# A helical minibinder against a bacterial response regulator domain

The target is a bacterial response regulatory domain-containing protein: MNMASVLIADDDSGFLVSLSIALRREGYEVWAAENSEEALNLLDAHSFDFMMIDIRLGPLLGVELAEWALLRKPQLPVIFMSAYPYGELEGRMRRVTPLPVLEKPFDVGQVNTVMTNPVESRH

The starting design is a minibinder of 66 residues: MSVLRHLRRDYAGLVREKARLERRLPSSGGAVRRRYDHVLIMLRFLRPVLARLEREEARRRRRRAA

The site spans two helical stretches of the target and a loop. One stretch carries S36, E37, L40, N41 and D44, the loop carries P59, L60 and L61, and the other stretch carries E64, E67, W68, L71 and R72. The binder meets this mix of hydrophobic and largely acidic side chains with two helices of its own.

All structures and outcomes here are computed predictions about the interface, not measurements. Each step makes one or two substitutions in the binder and is compared with the running best, which at first is the starting design.

## Where helix 2 meets target E64

Step 1 is V49Y, at a helix 2 valine that only grazes target L60 and E64. The substitution is predicted to impair binding severely. The model finds no reliable placement for the variant, perhaps because a tyrosine ring needs more room than this spot offers.

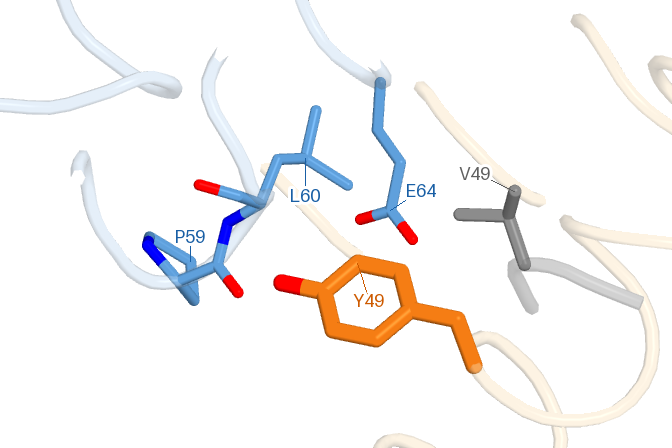
V49Y near target P59, L60 and E64, with the old side chain in gray, the new one in orange and target residues in blue. Each close-up shows one of several predicted models, with close polar atoms joined by dashes; only those that persist from model to model count as bonds in the text.

Step 2 is L14F+R52E. Binder L14 brushes target W68, while R52 forms a salt bridge with target E64. This is a far poorer predicted binder, with no dependable pose. Turning an attraction into a repulsion between two acids is a likely cause, though the larger ring at 14 may share the blame.

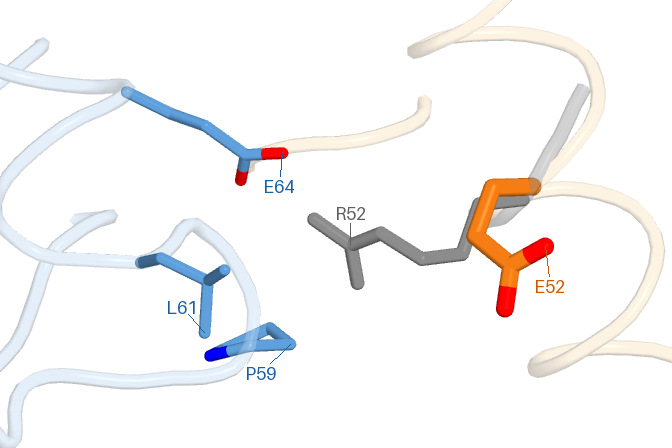
R52E laid onto the earlier design's pose, with target P59, L61 and E64.

## The front of helix 1

Step 3, H6K, replaces a histidine that rests against target L40 and hydrogen bonds to N41 and D44. By the model, the variant is much less likely to bind, and its position on the target becomes uncertain. Lysine might seem a good partner for an aspartate, but a flexible chain probably cannot reproduce the packing and hydrogen bond geometry of a compact ring.

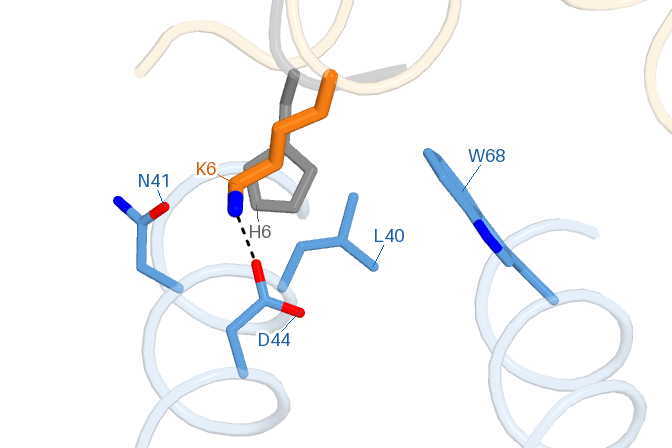
H6K with target L40, N41, D44 and W68.

Step 4 is V3A+L7M. Binder V3 sits against target E37 and P59, and L7 lies at the edge of contact with target L40, L60 and W68. Predicted binding is greatly impaired. The binder shifts, and neither new residue keeps a stable contact. Alanine may be too small to seat this end of the helix, but its effect cannot be separated from the methionine's.

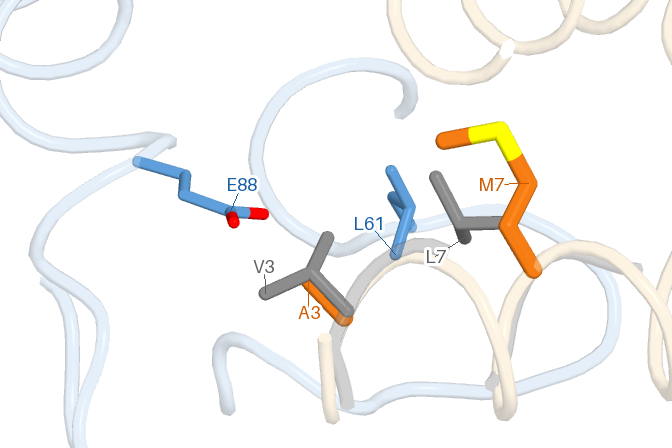
V3A+L7M with the old binder laid onto the new pose, showing target L61 and E88.

## Helix 2 away from the contact face

Step 5, R47D+L50I, changes two residues that make no lasting contact with the target. The pair is predicted to improve binding, and both substitutions enter the running best. Neither D47 nor I50 engages the target, so contacts do not explain the gain. An acid in this arginine-rich helix, or different packing within the binder, might help indirectly.

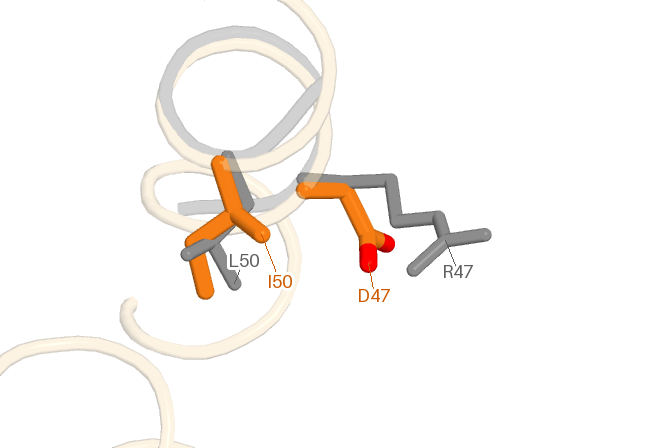
R47D+L50I, with no target residue near enough to be drawn.

## Around target E37 and the P59 loop

Step 6 is V3T+R52S, altering the valine against target E37 and P59 and the arginine paired with target E64. The result is a much poorer predicted binder that the model cannot place with confidence. Threonine keeps valine's shape but swaps a methyl for a hydroxyl, while serine has neither arginine's reach nor its charge. Either change could be responsible.

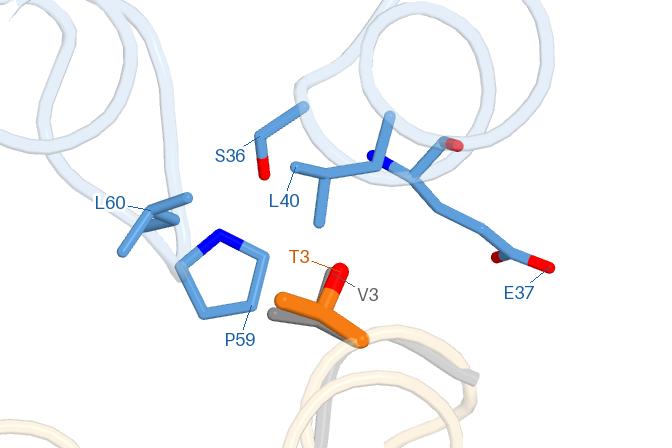
V3T laid onto the earlier design's pose, with target S36, E37, L40, P59 and L60.

Step 7 is S2P, at the start of helix 1, where serine touches target E37 and hydrogen bonds to it. The variant is a better predicted binder, and P2 joins D47 and I50 in the running best. Proline gives up the hydrogen bond but still lies against E37, and binder V3 and L7 now both settle onto target L60. Proline is well tolerated in a helix's first turn, and its rigidity may hold these hydrophobic neighbors in a better position.

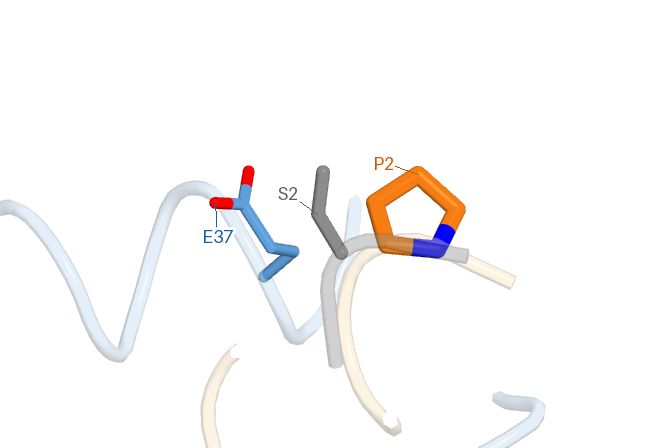
S2P beside target E37.

Step 8, R52H, changes only the arginine that bridges to target E64. It is predicted to impair binding sharply. H52 hydrogen bonds to the backbone of target P59 and leans on P59 and L60. Elsewhere, binder L7 reaches target W68, and binder D10 forms a salt bridge with target R72. These new contacts apparently cannot make up for the lost pairing with E64, which a shorter, mostly neutral histidine is poorly equipped to keep.

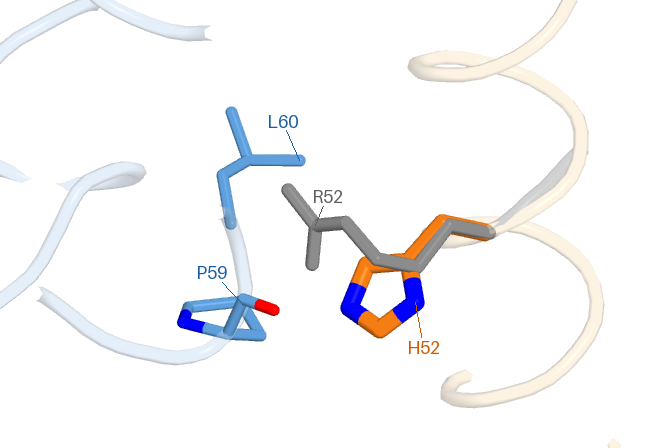
R52H with the old binder laid onto the new pose, showing target P59 and L60.

Step 9 is M1T+L53F, at two residues that both rest on target P59. The model makes this variant far less likely to bind. F53 touches target P59 and L60, but T1 has no stable partner, binder V3 loses target S36 and L60, and binder L7 loses target L40. The bulkier ring may displace helix 1, or the shorter threonine may release its tip.

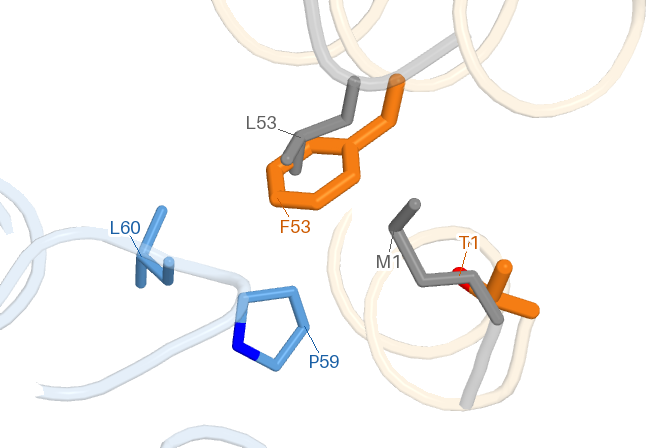
M1T+L53F with target P59 and L60.

## The target's acids D44 and E64

Step 10 is H6F+L7M. In the running best, H6 lies against target L40 and N41 and hydrogen bonds to N41 and D44, while L7 contacts target L40 and L60. The pair gives a poorer predicted binder. F6 keeps the packing but not the hydrogen bonds, M7 moves over to target W68, and binder V3 loses target E37. A plain aromatic ring may do only part of histidine's job, although the change at 7 could also account for the decline.

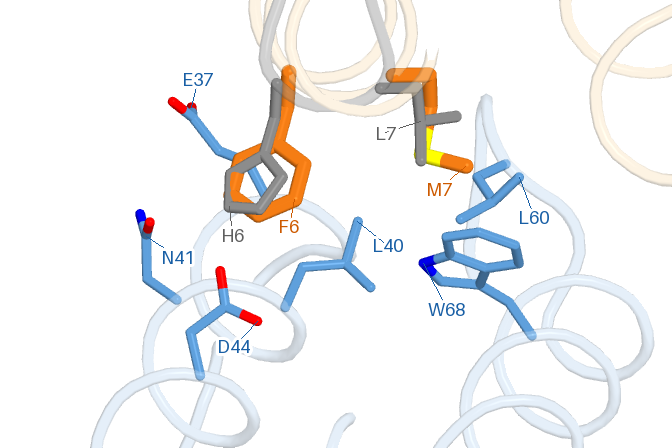
H6F+L7M with target E37, L40, N41, D44, L60 and W68.

Step 11, R52M, puts a long, uncharged side chain in place of the partner of target E64. Predicted binding is badly impaired, and no trustworthy pose emerges. Methionine mimics arginine's flexible stem without its charged tip. Together with R52H, this suggests that the salt bridge itself is what matters.

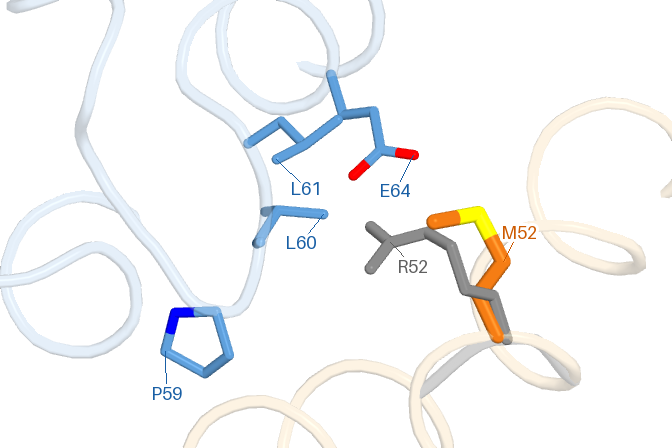
R52M laid onto the earlier design's pose, with target P59, L60, L61 and E64.

## On and off the patch at target W68 and L71

Step 12 is L14S+M42W. Binder L14 makes only glancing contact with target W68, whereas M42 lies across W68 and L71. This variant is much less likely to bind, by the model, which settles on no clear arrangement. A rigid tryptophan may not fit where methionine can bend, and serine at 14 may weaken the binder's own hydrophobic packing.

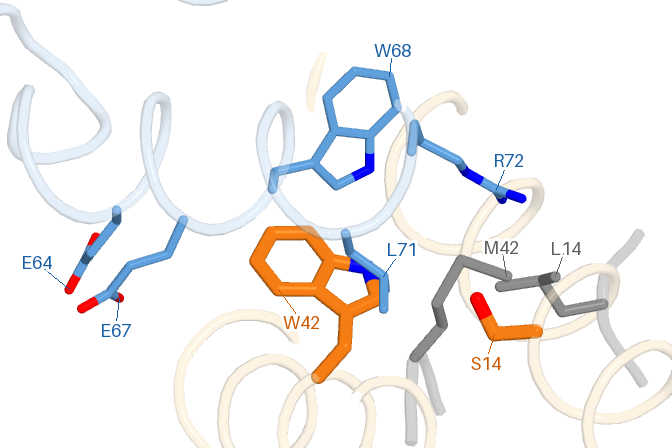
L14S+M42W with target E64, E67, W68, L71 and R72.

Step 13 is F45D, at a ring nestled among target E64, E67, W68 and L71. The substitution is predicted to impair binding heavily, leaving no reliable pose. The likely cost is twofold: aspartate removes a broad nonpolar surface from W68 and L71, and it brings a negative charge close to two glutamates.

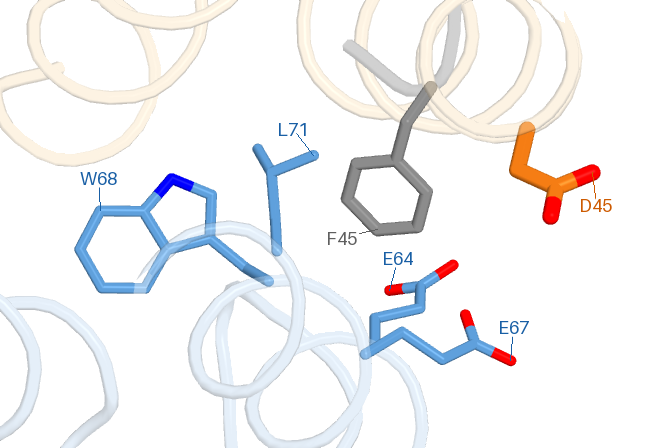
F45D with target E64, E67, W68 and L71.

Step 14, R8Q+R16A, removes two positive charges from helix 1, neither in regular contact with the target. Predicted binding is essentially unchanged, and the substitutions are not carried forward. Q8 and A16 also stay clear of the target. Unlike R52, these arginines have no steady partner across the interface, which probably explains why they can be spared.

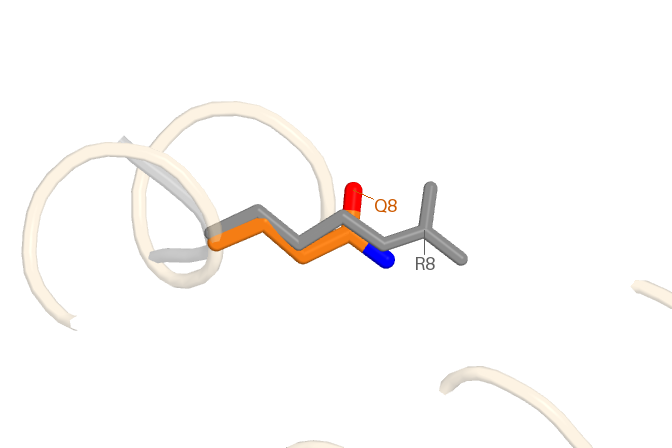
R8Q, with no target residue close enough to appear.

Step 15 is M42I+F45Y. Both original residues cover target W68 and L71, and F45 also meets target E64 and E67. The variant is a far poorer predicted binder. I42 loses touch with the target, while Y45 hydrogen bonds to the backbone of E64 and stays against E67, W68 and L71. Binder R9 gains a salt bridge with target D44, but binder V3, L7 and D10 lose target S36, L60 and W68, respectively. Isoleucine's shorter reach or tyrosine's added hydroxyl may change how the whole binder sits, conservative as both substitutions look.

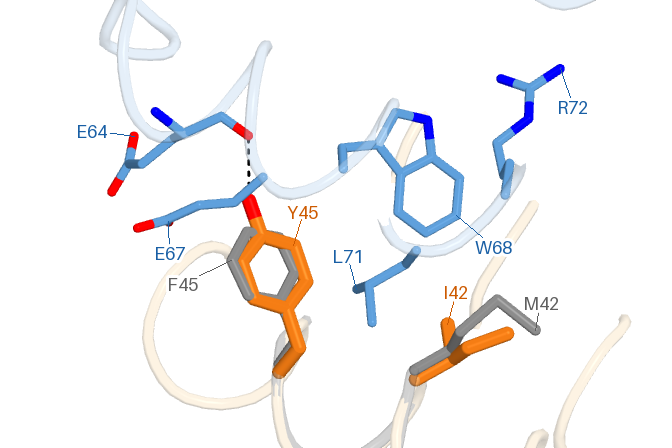
M42I+F45Y with target E64, E67, W68, L71 and R72.

## Both helices along the contact face

Step 16 is V3N+E56I. Binder V3 now fits among target S36, E37, P59 and L60, and binder E56 just skims P59. By the model, binding becomes far less likely, and the pose is unresolved. A polar amide at 3 would plausibly suit the target's proline and leucine poorly, though an effect of I56 cannot be excluded.

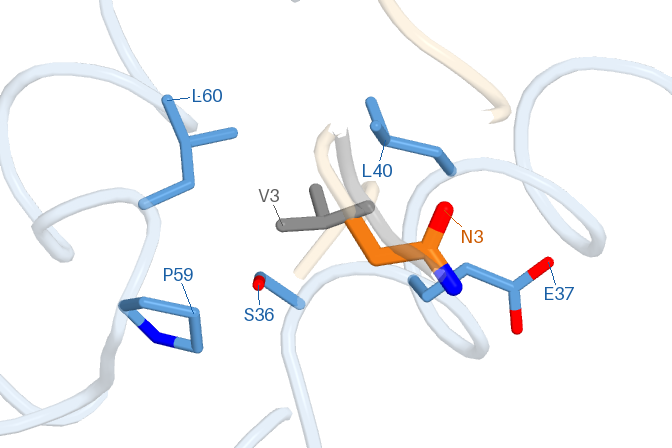
V3N laid onto the earlier design's pose, with target S36, E37, L40, P59 and L60.

Step 17, P2S+M42E, returns the proline beside target E37 to serine and replaces the methionine on target W68 and L71 with an acid. The pair is predicted to impair binding greatly. S2 regains its hydrogen bond to E37, but binder M1 leaves target P59, and V3 and L7 leave target L60. E42 touches only W68. The loss at L60 mirrors step 7 and supports a positioning role for proline, while a charge on the hydrophobic patch probably adds its own cost.

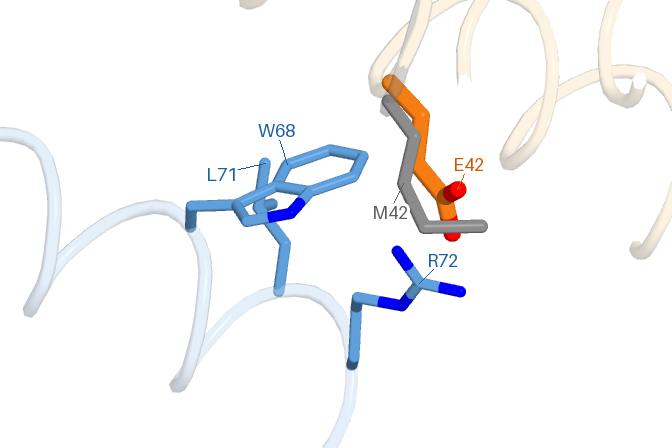
M42E with target W68, L71 and R72.

Step 18 is R52F+R60I. Binder R52 pairs with target E64, and binder R60 has no consistent target contact. The outcome is a much poorer predicted binder with no well-defined placement. I60 is not tested alone, but the result fits the other variants at 52, since phenylalanine offers the glutamate no positive charge.

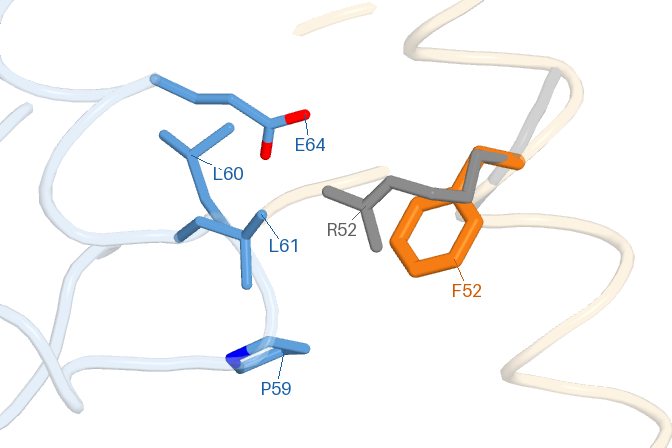
R52F laid onto the earlier design's pose, with target P59, L60, L61 and E64.

Step 19, V3L, adds one carbon to the side chain lodged among target S36, E37, P59 and L60. The variant is less likely to bind, by the model. L3 keeps E37, P59 and L60 but not S36, and binder M1, L7 and V49 lose target P59, L60 and E64, respectively. Leucine seems to have suitable chemistry but enough extra bulk to lift its neighbors off the surface.

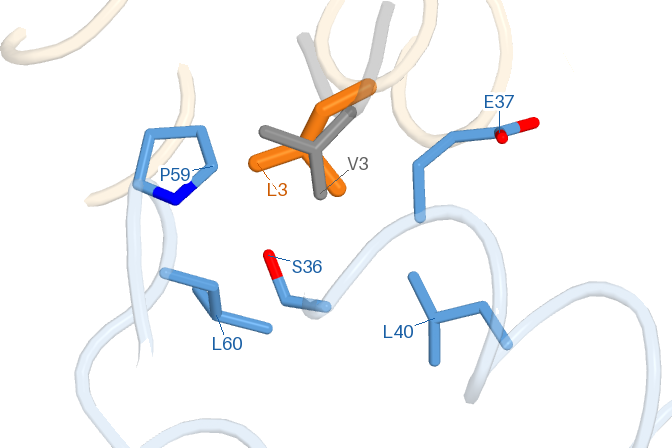
V3L with target S36, E37, L40, P59 and L60.

## The whole interface

The overall best design carries S2P+R47D+L50I and is a far better predicted binder than the start: MPVLRHLRRDYAGLVREKARLERRLPSSGGAVRRRYDHVLIMLRFLDPVIARLEREEARRRRRRAA

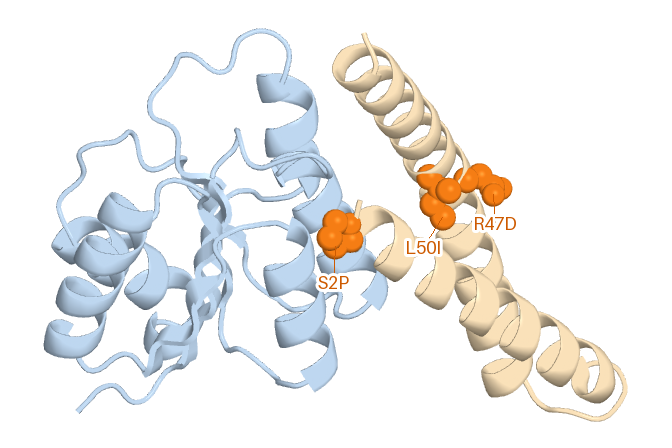
The final complex, with the target in pale blue, the binder in pale orange and side chains that differ from the start as orange spheres.

On helix 1, the predictions favor proline at 2 and a compact hydrophobic residue at 3, with valine the best of those tried. In this arrangement V3 and L7 reach target L60, while M1 rests on target P59. At 6 they favor histidine, which can both lie against target L40 and hydrogen bond to N41 and D44.

On helix 2, they favor a flexible, nonpolar methionine at 42 and phenylalanine at 45 over target W68 and L71, flanked by H38 and L46, which are untested. They also favor a small valine at 49 and, with particular consistency, a long, positively charged arginine at 52 for target E64. D47 and I50 are favored as a pair, although neither is part of the interface.

The predictions argue against removing the charge at 52, putting acids on the hydrophobic patch, placing lysine at 6, and adding bulk at 3 or 49. Polar residues at 3 and large rings at 42 or 53 also look unfavorable, though that evidence comes only from paired substitutions. In the model, this target wants snug hydrophobic packing bordered by well-placed polar partners, and a new contact is seldom worth disturbing that fit.